# An antibody Fv against a ribosomal subunit interface protein

Our target is a ribosomal subunit interface protein from Bacteroidota, possibly just one domain of it. The site spans a β-sheet, its neighbouring loops and one side of a helix, with many charged side chains around an exposed phenylalanine.

Here is the target sequence: MKVQMHSVHFDADQKLLDFIQKRLDKLETFYDRVTEGEVILKLNNKDGIANKTVEIKLLVPGATLFSQEDAPSFEAAADAASESLKRQITKHKEKILAH

And here is the antibody Fv we start from: VH: EVQLVESGGGLIQPGGSLRLSCVVSGFDVGDDEMSWIRQAPGKGLEWVSVIKPSGNTNYADSVKGRFTISRDSSQNTLYLQMNSLRAEDTAVYYCARLDYPSWAWGQGTLVTVSS VL: DIQMTQSPSPLSASVGDRVTITCQASQDISNRLNWYQQKPGKAPKLLIHDATSLAAGVPSRFSGSGSGTDFTFTISSLQPEDIATYYCQQWLSAPYTFGGGTKVEIK

In silico complex, binder last:
Amino acid sequence: MKVQMHSVHFDADQKLLDFIQKRLDKLETFYDRVTEGEVILKLNNKDGIANKTVEIKLLVPGATLFSQEDAPSFEAAADAASESLKRQITKHKEKILAH
Amino acid sequence: EVQLVESGGGLIQPGGSLRLSCVVSGFDVGDDEMSWIRQAPGKGLEWVSVIKPSGNTNYADSVKGRFTISRDSSQNTLYLQMNSLRAEDTAVYYCARLDYPSWAWGQGTLVTVSS
Amino acid sequence: DIQMTQSPSPLSASVGDRVTITCQASQDISNRLNWYQQKPGKAPKLLIHDATSLAAGVPSRFSGSGSGTDFTFTISSLQPEDIATYYCQQWLSAPYTFGGGTKVEIK
Repeated sequence: MKVQMHSVHFDADQKLLDFIQKRLDKLETFYDRVTEGEVILKLNNKDGIANKTVEIKLLVPGATLFSQEDAPSFEAAADAASESLKRQITKHKEKILAH
Repeated sequence: EVQLVESGGGLIQPGGSLRLSCVVSGFDVGDDEMSWIRQAPGKGLEWVSVIKPSGNTNYADSVKGRFTISRDSSQNTLYLQMNSLRAEDTAVYYCARLDYPSWAWGQGTLVTVSS
Repeated sequence: DIQMTQSPSPLSASVGDRVTITCQASQDISNRLNWYQQKPGKAPKLLIHDATSLAAGVPSRFSGSGSGTDFTFTISSLQPEDIATYYCQQWLSAPYTFGGGTKVEIK
């Protein structure tokens, strides 16, 4: 899928961006009507370990799916966000089919 | 239909403890980002805490170390454990669910911390 | 924490006036800014999300603009039912801080 990725106040390396792209491409295999993705990578100013945030928006017919997760690494945050989006994709498909 | 119903507010003395509950329906409490937001009488809105689907939490500086957000999927309930309460914690406390692009809000529960 | 500075507060205007409220973030928040309307005794209602997008069912006299650190909320023609307090909120990162609010009153 087409994905736009943005990092806030830091430069994300290409290995990280490729990791995230690959995870989002896997979500497209669950629902091929996903058209575009937007990813924001940011460092949080919070106490504790989980100071990396990944925000993901996915455009689907009739909706925008959204997840935002924190973790000690961007890869782990992207994994958590992707799992949330996978659940949302499943629910979105059920809503469409039930209609 | 999505519903969020807060409870557990009341009058408490400084230094005391309360646990707020938010019973939710129409979705699973563990599937969405959930927040507590408060508003002191005649004052503005203040975000208090969030729990993410992953279980990660975040707190406003004003409540760190005193408040704990948690959830129980078997009862479909969000909690806010409030310890070492202070007069400045007096507020209406709202439970909120992130349903992008919006938040679904409960009706609020009043906590009054006074001698 | 990201600080949100909202102005004016309070604001008095006449029915039919154009009302402008500004919100300034202490750091770049992209377009991750919402505007809420709150009436006494009620939970806040979302009016604008992502700085410029009108929420479903919200009248077109409400609008938002800006990105980065400077944001503007506008009521093109104030109506009596628009008497309320308005809040901006950044949601780029937790804590999801609010502006101090702008109470809009009729002259």

Every structure and outcome that follows is computed, with no binding measurement behind it. Antibody residues are marked HC for heavy chain or LC for light chain and numbered sequentially along each; unmarked residues belong to the target. Each design is built on, and compared with, the best one so far, which we call the template.

## The light chain on the sheet

We begin with LC Leu92 to Phe, which comes out ahead in the prediction. The leucine, in CDR-L3, rests against Lys42 and hydrogen-bonds to it through the backbone. Phenylalanine keeps both interactions and also reaches Val8, although LC Arg32 slips off Ile40. The larger ring probably helps by covering more of the sheet's nonpolar surface. This becomes our template.

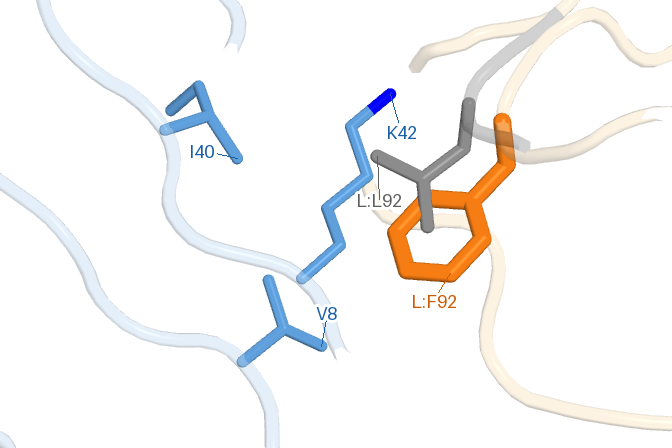
LC Leu92 to Phe beside Val8, Ile40 and Lys42, with the old side chain in gray, the new one in orange and target residues in blue. Each close-up shows one of several predicted models, with close polar atoms joined by dashes; the text goes by what most predictions agree on, which may be fewer bonds.

Next is LC Arg32 to Leu, and the prediction puts it far behind. In the template, this CDR-L1 arginine forms salt bridges with Glu38 and Glu55, despite having Lys42 and Lys57 nearby. With leucine, the antibody finds no reliable placement on the target. We can infer that pairing with the glutamates is worth more than the repulsion from the lysines costs.

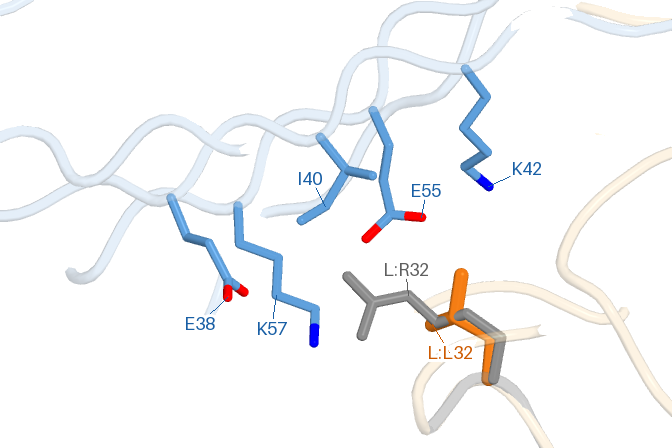
LC Arg32 to Leu, laid onto the template's pose, near Glu38, Ile40, Lys42, Glu55 and Lys57.

LC Arg32 to Tyr also comes out far behind, again without a dependable pose. Tyrosine is large and can donate a hydrogen bond, but it is uncharged. Together, the two substitutions suggest that this spot needs a positive charge.

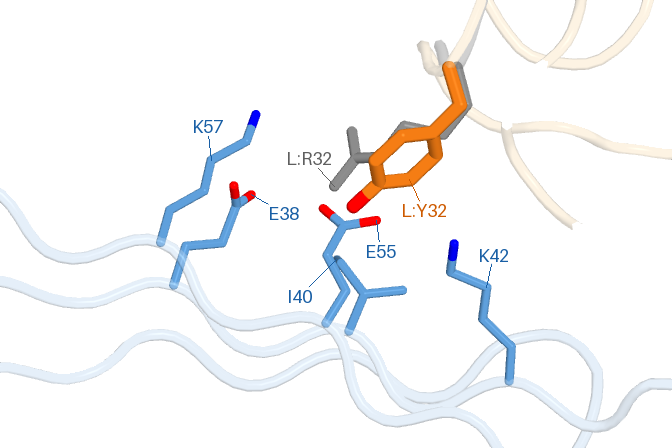
LC Arg32 to Tyr, overlaid on the template's pose, with Glu38, Ile40, Lys42, Glu55 and Lys57.

## Around Phe66 and the neighbouring strands

Now we combine HC Leu98 to Ile, HC Tyr100 to Val and LC Asp50 to Asn. The design falls far behind in the prediction. In the template, both CDR-H3 residues lie against Phe66, and HC Tyr100 also covers Thr64 and Lys57 and hydrogen-bonds to that lysine. LC Asp50, in CDR-L2, pairs with the same lysine. The mutant has no convincing pose. Valine lacks tyrosine's reach and hydroxyl, and asparagine lacks the charge, but we cannot divide the blame among the three mutations.

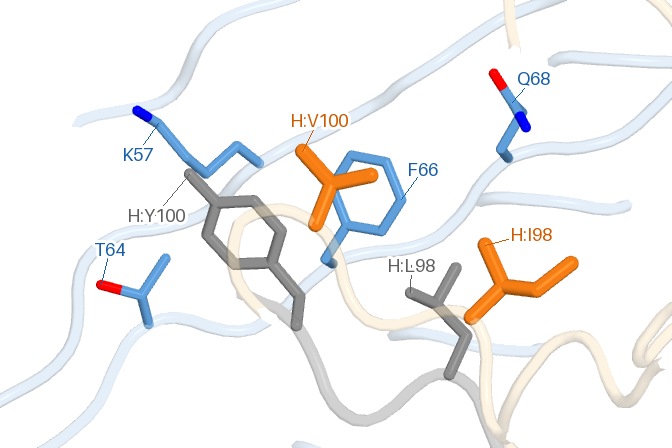
HC Tyr100 to Val and HC Leu98 to Ile, shown with Lys57, Thr64, Phe66 and Gln68.

HC Ser54 to Tyr, HC Thr57 to Val and LC Trp91 to Asp together land far behind as well. In CDR-H2, HC Ser54 hydrogen-bonds to Glu69, while HC Thr57 has no lasting contact. LC Trp91 lies across Glu55 and Phe66. Once more, no clear pose emerges. Trading that broad ring for a negative charge beside a glutamate is a plausible cause, though a tyrosine crowding Glu69 could also contribute.

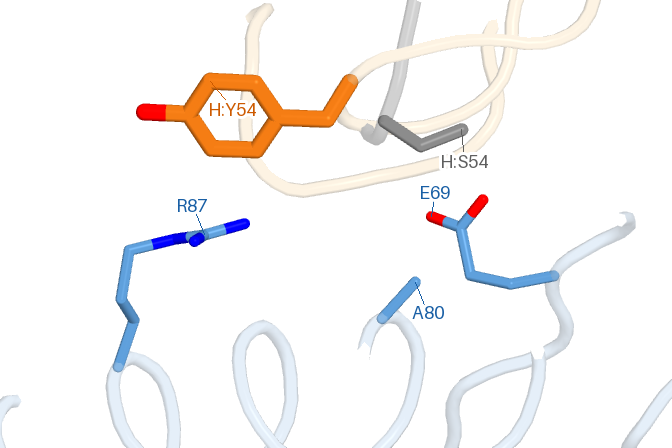
HC Ser54 to Tyr, placed on the template's pose, near Glu69, Ala80 and Arg87.

With HC Leu98 to Arg alone, the design comes out ahead in the prediction. Arginine preserves the packing on Phe66 and adds a hydrogen bond to Gln68. LC Trp91 gains a backbone hydrogen bond to Gln68 too, while HC Lys52 loses its salt bridge with Asp70. Arginine may suit this spot because it can lie along an aromatic ring and still offer a polar tip. We carry it forward.

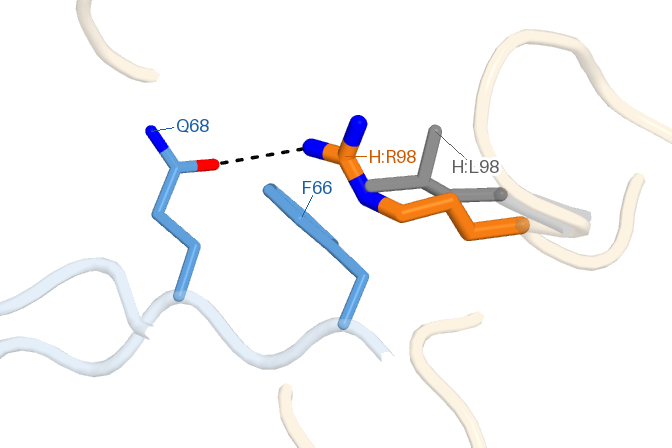
HC Leu98 to Arg next to Phe66 and Gln68.

## The edges of the sheet and the loops

The next design carries LC Asp28 to Glu, LC Arg32 to Ile and LC Phe92 to Trp, and it comes out behind. The CDR-L1 aspartate hydrogen-bonds to His9, which the longer glutamate only grazes. Isoleucine gives up the salt bridge with Glu55, while tryptophan reproduces the phenylalanine's contacts. HC Arg98 also loses its bond to Gln68, and LC Trp91 its packing on Glu55. The missing positive charge fits what we have seen at LC position 32, but is not isolated here.

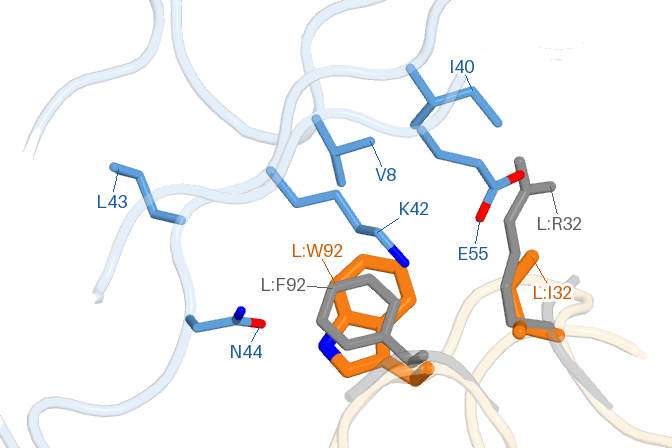
LC Phe92 to Trp and LC Arg32 to Ile, with Val8, Ile40, Lys42, Leu43, Asn44 and Glu55.

HC Asn58 to Thr comes out about level in the prediction. The asparagine, in CDR-H2, only brushes Asp70, whereas threonine hydrogen-bonds to Lys46. Some packing appears elsewhere, but the bond from HC Arg98 to Gln68 disappears. The gains and losses may cancel, and we keep the template.

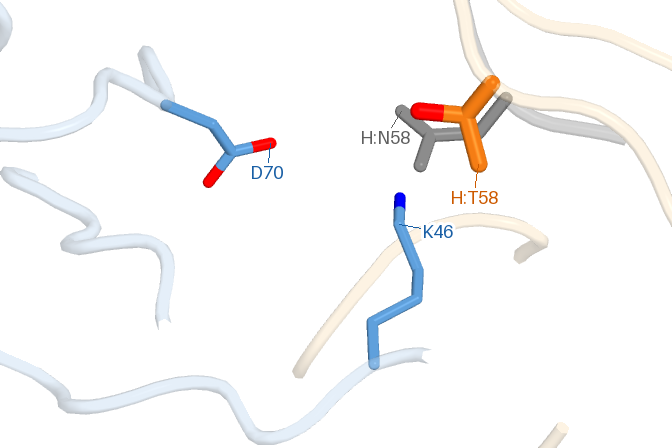
HC Asn58 to Thr with Lys46 and Asp70.

What about HC Arg98 to Gln? The prediction places it behind. Glutamine scarcely reaches Phe66 and makes no bond to Gln68, and polar contacts rearrange around HC Glu33 and HC Lys52. Both leucine and arginine pack against Phe66, so losing that cover is a reasonable explanation.

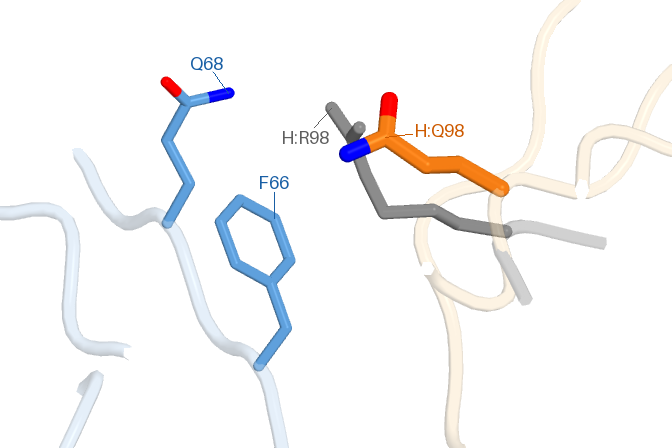
HC Arg98 to Gln beside Phe66 and Gln68.

## The heavy chain by the helix

HC Pro53 to Ala leaves the prediction essentially unchanged. Proline and alanine alike make only glancing contact with Glu69 and with Ser84 and Arg87 on the helix. The proline ring seems to contribute little at this CDR-H2 position, and the template stays.

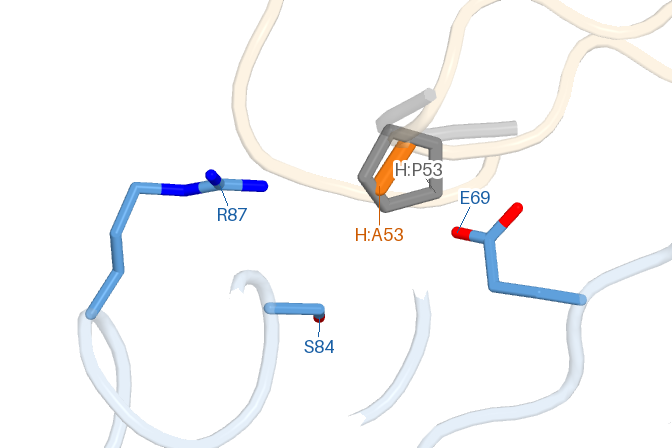
HC Pro53 to Ala facing Glu69, Ser84 and Arg87.

Now take HC Gly30 to Asp, HC Pro53 to Phe and HC Asn58 to Thr together. This design comes out ahead in the prediction. Phenylalanine settles against Glu83, Ser84 and Arg87, and its backbone hydrogen-bonds to Glu69. Threonine both bonds to and leans on Lys46. HC Asp30, in CDR-H1, finds no stable partner, though nearby HC Asp32 gains a salt bridge with Lys91. HC Arg98 again loses its bond to Gln68.

Since the threonine alone makes little difference, a ring filling the space beside the helix is an attractive explanation, but no design tests it separately. All three mutations enter the template.

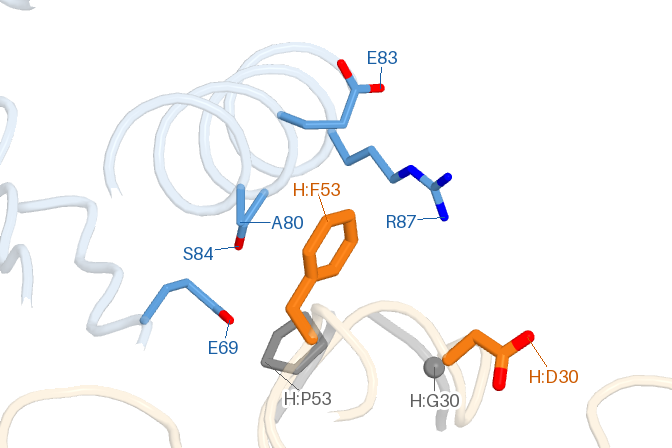
HC Pro53 to Phe and HC Gly30 to Asp, with Glu69, Ala80, Glu83, Ser84 and Arg87.

## CDR-L2 and CDR-H3

With LC Asp50 to Leu, the design finishes roughly even with the template. The salt bridge with Lys57 goes, and leucine makes no lasting contact in its place. Across the interface, HC Asp28 and HC Asp30 pair with Lys91 and Arg87, while HC Asp32 lets go of Lys91. The bridge to Lys57 appears dispensable here, perhaps because these shifts compensate. We retain the aspartate.

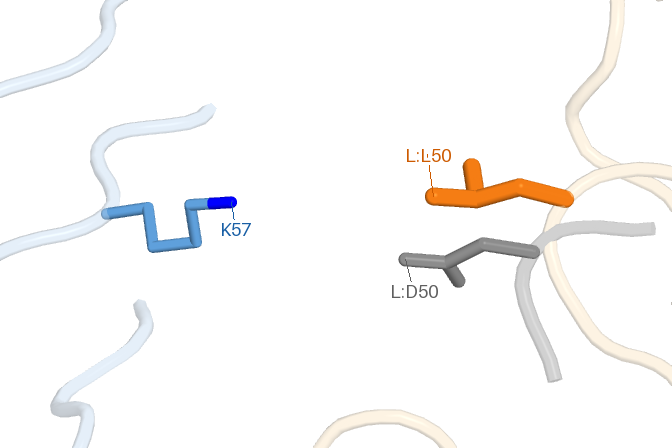
LC Asp50 to Leu near Lys57.

HC Ser102 to Gly comes out neither ahead nor behind, and is not kept. Neither residue steadily touches the target from this part of CDR-H3. Elsewhere, LC Phe92 gains a backbone hydrogen bond to Gln68 and HC Thr58 loses its bond to Lys46, with no apparent net effect.

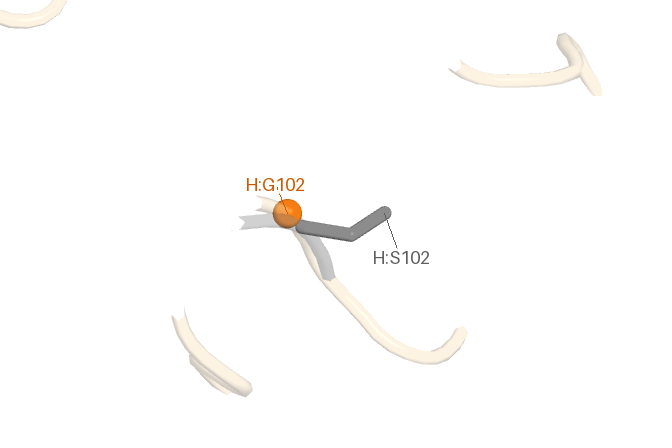
HC Ser102 to Gly, with no target residue close enough to be drawn.

## Along CDR-H2

For HC Thr58 to His, the prediction is again about level. Histidine exchanges the threonine's contacts with Lys46 for a hydrogen bond to Asp70. One polar partner seems about as good as the other, so threonine stays.

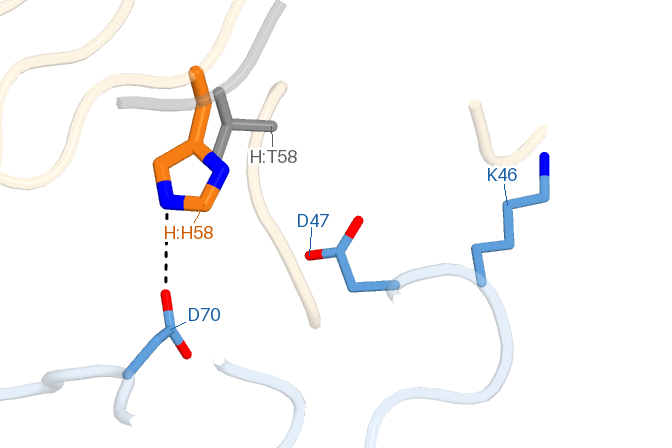
HC Thr58 to His among Lys46, Asp47 and Asp70.

HC Asn56 to Arg also ends up on a par with the template. Arginine keeps the hydrogen bond to the backbone of Asp70 and stretches over Ala71 and Pro72. Meanwhile, salt bridges at the helix change partners, HC Arg98 regains Gln68 and HC Thr58 loses its bond to Lys46. The extra packing brings no predicted advantage, and we keep asparagine.

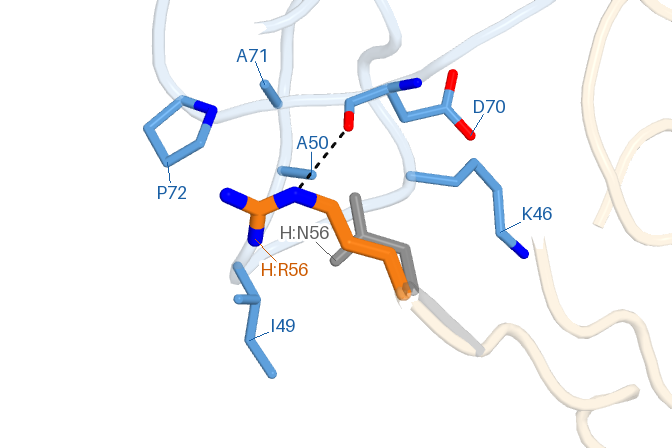
HC Asn56 to Arg with Lys46, Ile49, Ala50, Asp70, Ala71 and Pro72.

HC Ser54 to Gly makes no appreciable difference to the prediction. The hydroxyl's bond to Glu69 is lost, but the backbone bond survives, and neighbouring contacts readjust. The backbone may therefore matter more than the side chain here. The template is unchanged.

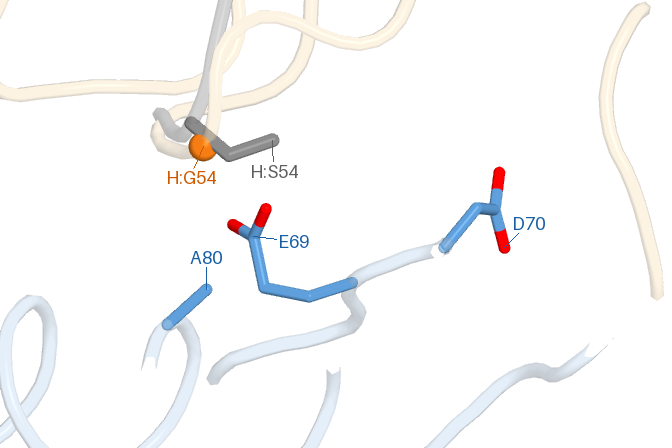
HC Ser54 to Gly near Glu69, Asp70 and Ala80.

## What this target wants

The best design overall carries LC Leu92 to Phe, HC Leu98 to Arg, HC Gly30 to Asp, HC Pro53 to Phe and HC Asn58 to Thr. It comes out far ahead of the starting antibody in the prediction, with a confidently modelled interface.

Its sequence is: VH: EVQLVESGGGLIQPGGSLRLSCVVSGFDVDDDEMSWIRQAPGKGLEWVSVIKFSGNTTYADSVKGRFTISRDSSQNTLYLQMNSLRAEDTAVYYCARRDYPSWAWGQGTLVTVSS VL: DIQMTQSPSPLSASVGDRVTITCQASQDISNRLNWYQQKPGKAPKLLIHDATSLAAGVPSRFSGSGSGTDFTFTISSLQPEDIATYYCQQWFSAPYTFGGGTKVEIK

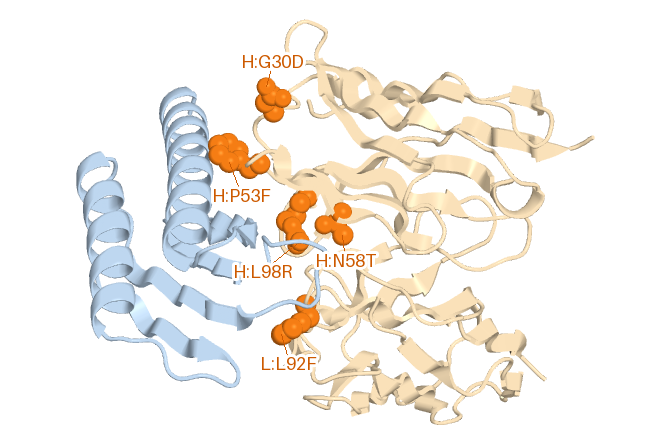
The whole final complex, with the target in pale blue, the antibody in pale orange and the side chains that differ from the start as orange spheres.

On the sheet, the predictions favor arginine at LC position 32 facing Glu55, and an aromatic ring at LC position 92 over Val8 and Lys42. They favor keeping Phe66 covered, with arginine at HC position 98 alongside HC Tyr100 and LC Trp91, although those two aromatics are only ever changed in combinations.

At the helix, the favored arrangement has HC Phe53 against Glu83, Ser84 and Arg87, with CDR-H1 aspartates facing Arg87 and Lys91. That ring's individual contribution remains an inference. CDR-H2 also supplies hydrogen bonds along Gln68 to Asp70.

There is room for variation at LC position 50 and HC positions 54, 56, 58 and 102, where the single mutations we tried change little. The predictions argue against an uncharged residue at LC position 32, glutamine at HC position 98, and combinations that strip the aromatic side chains away from Phe66.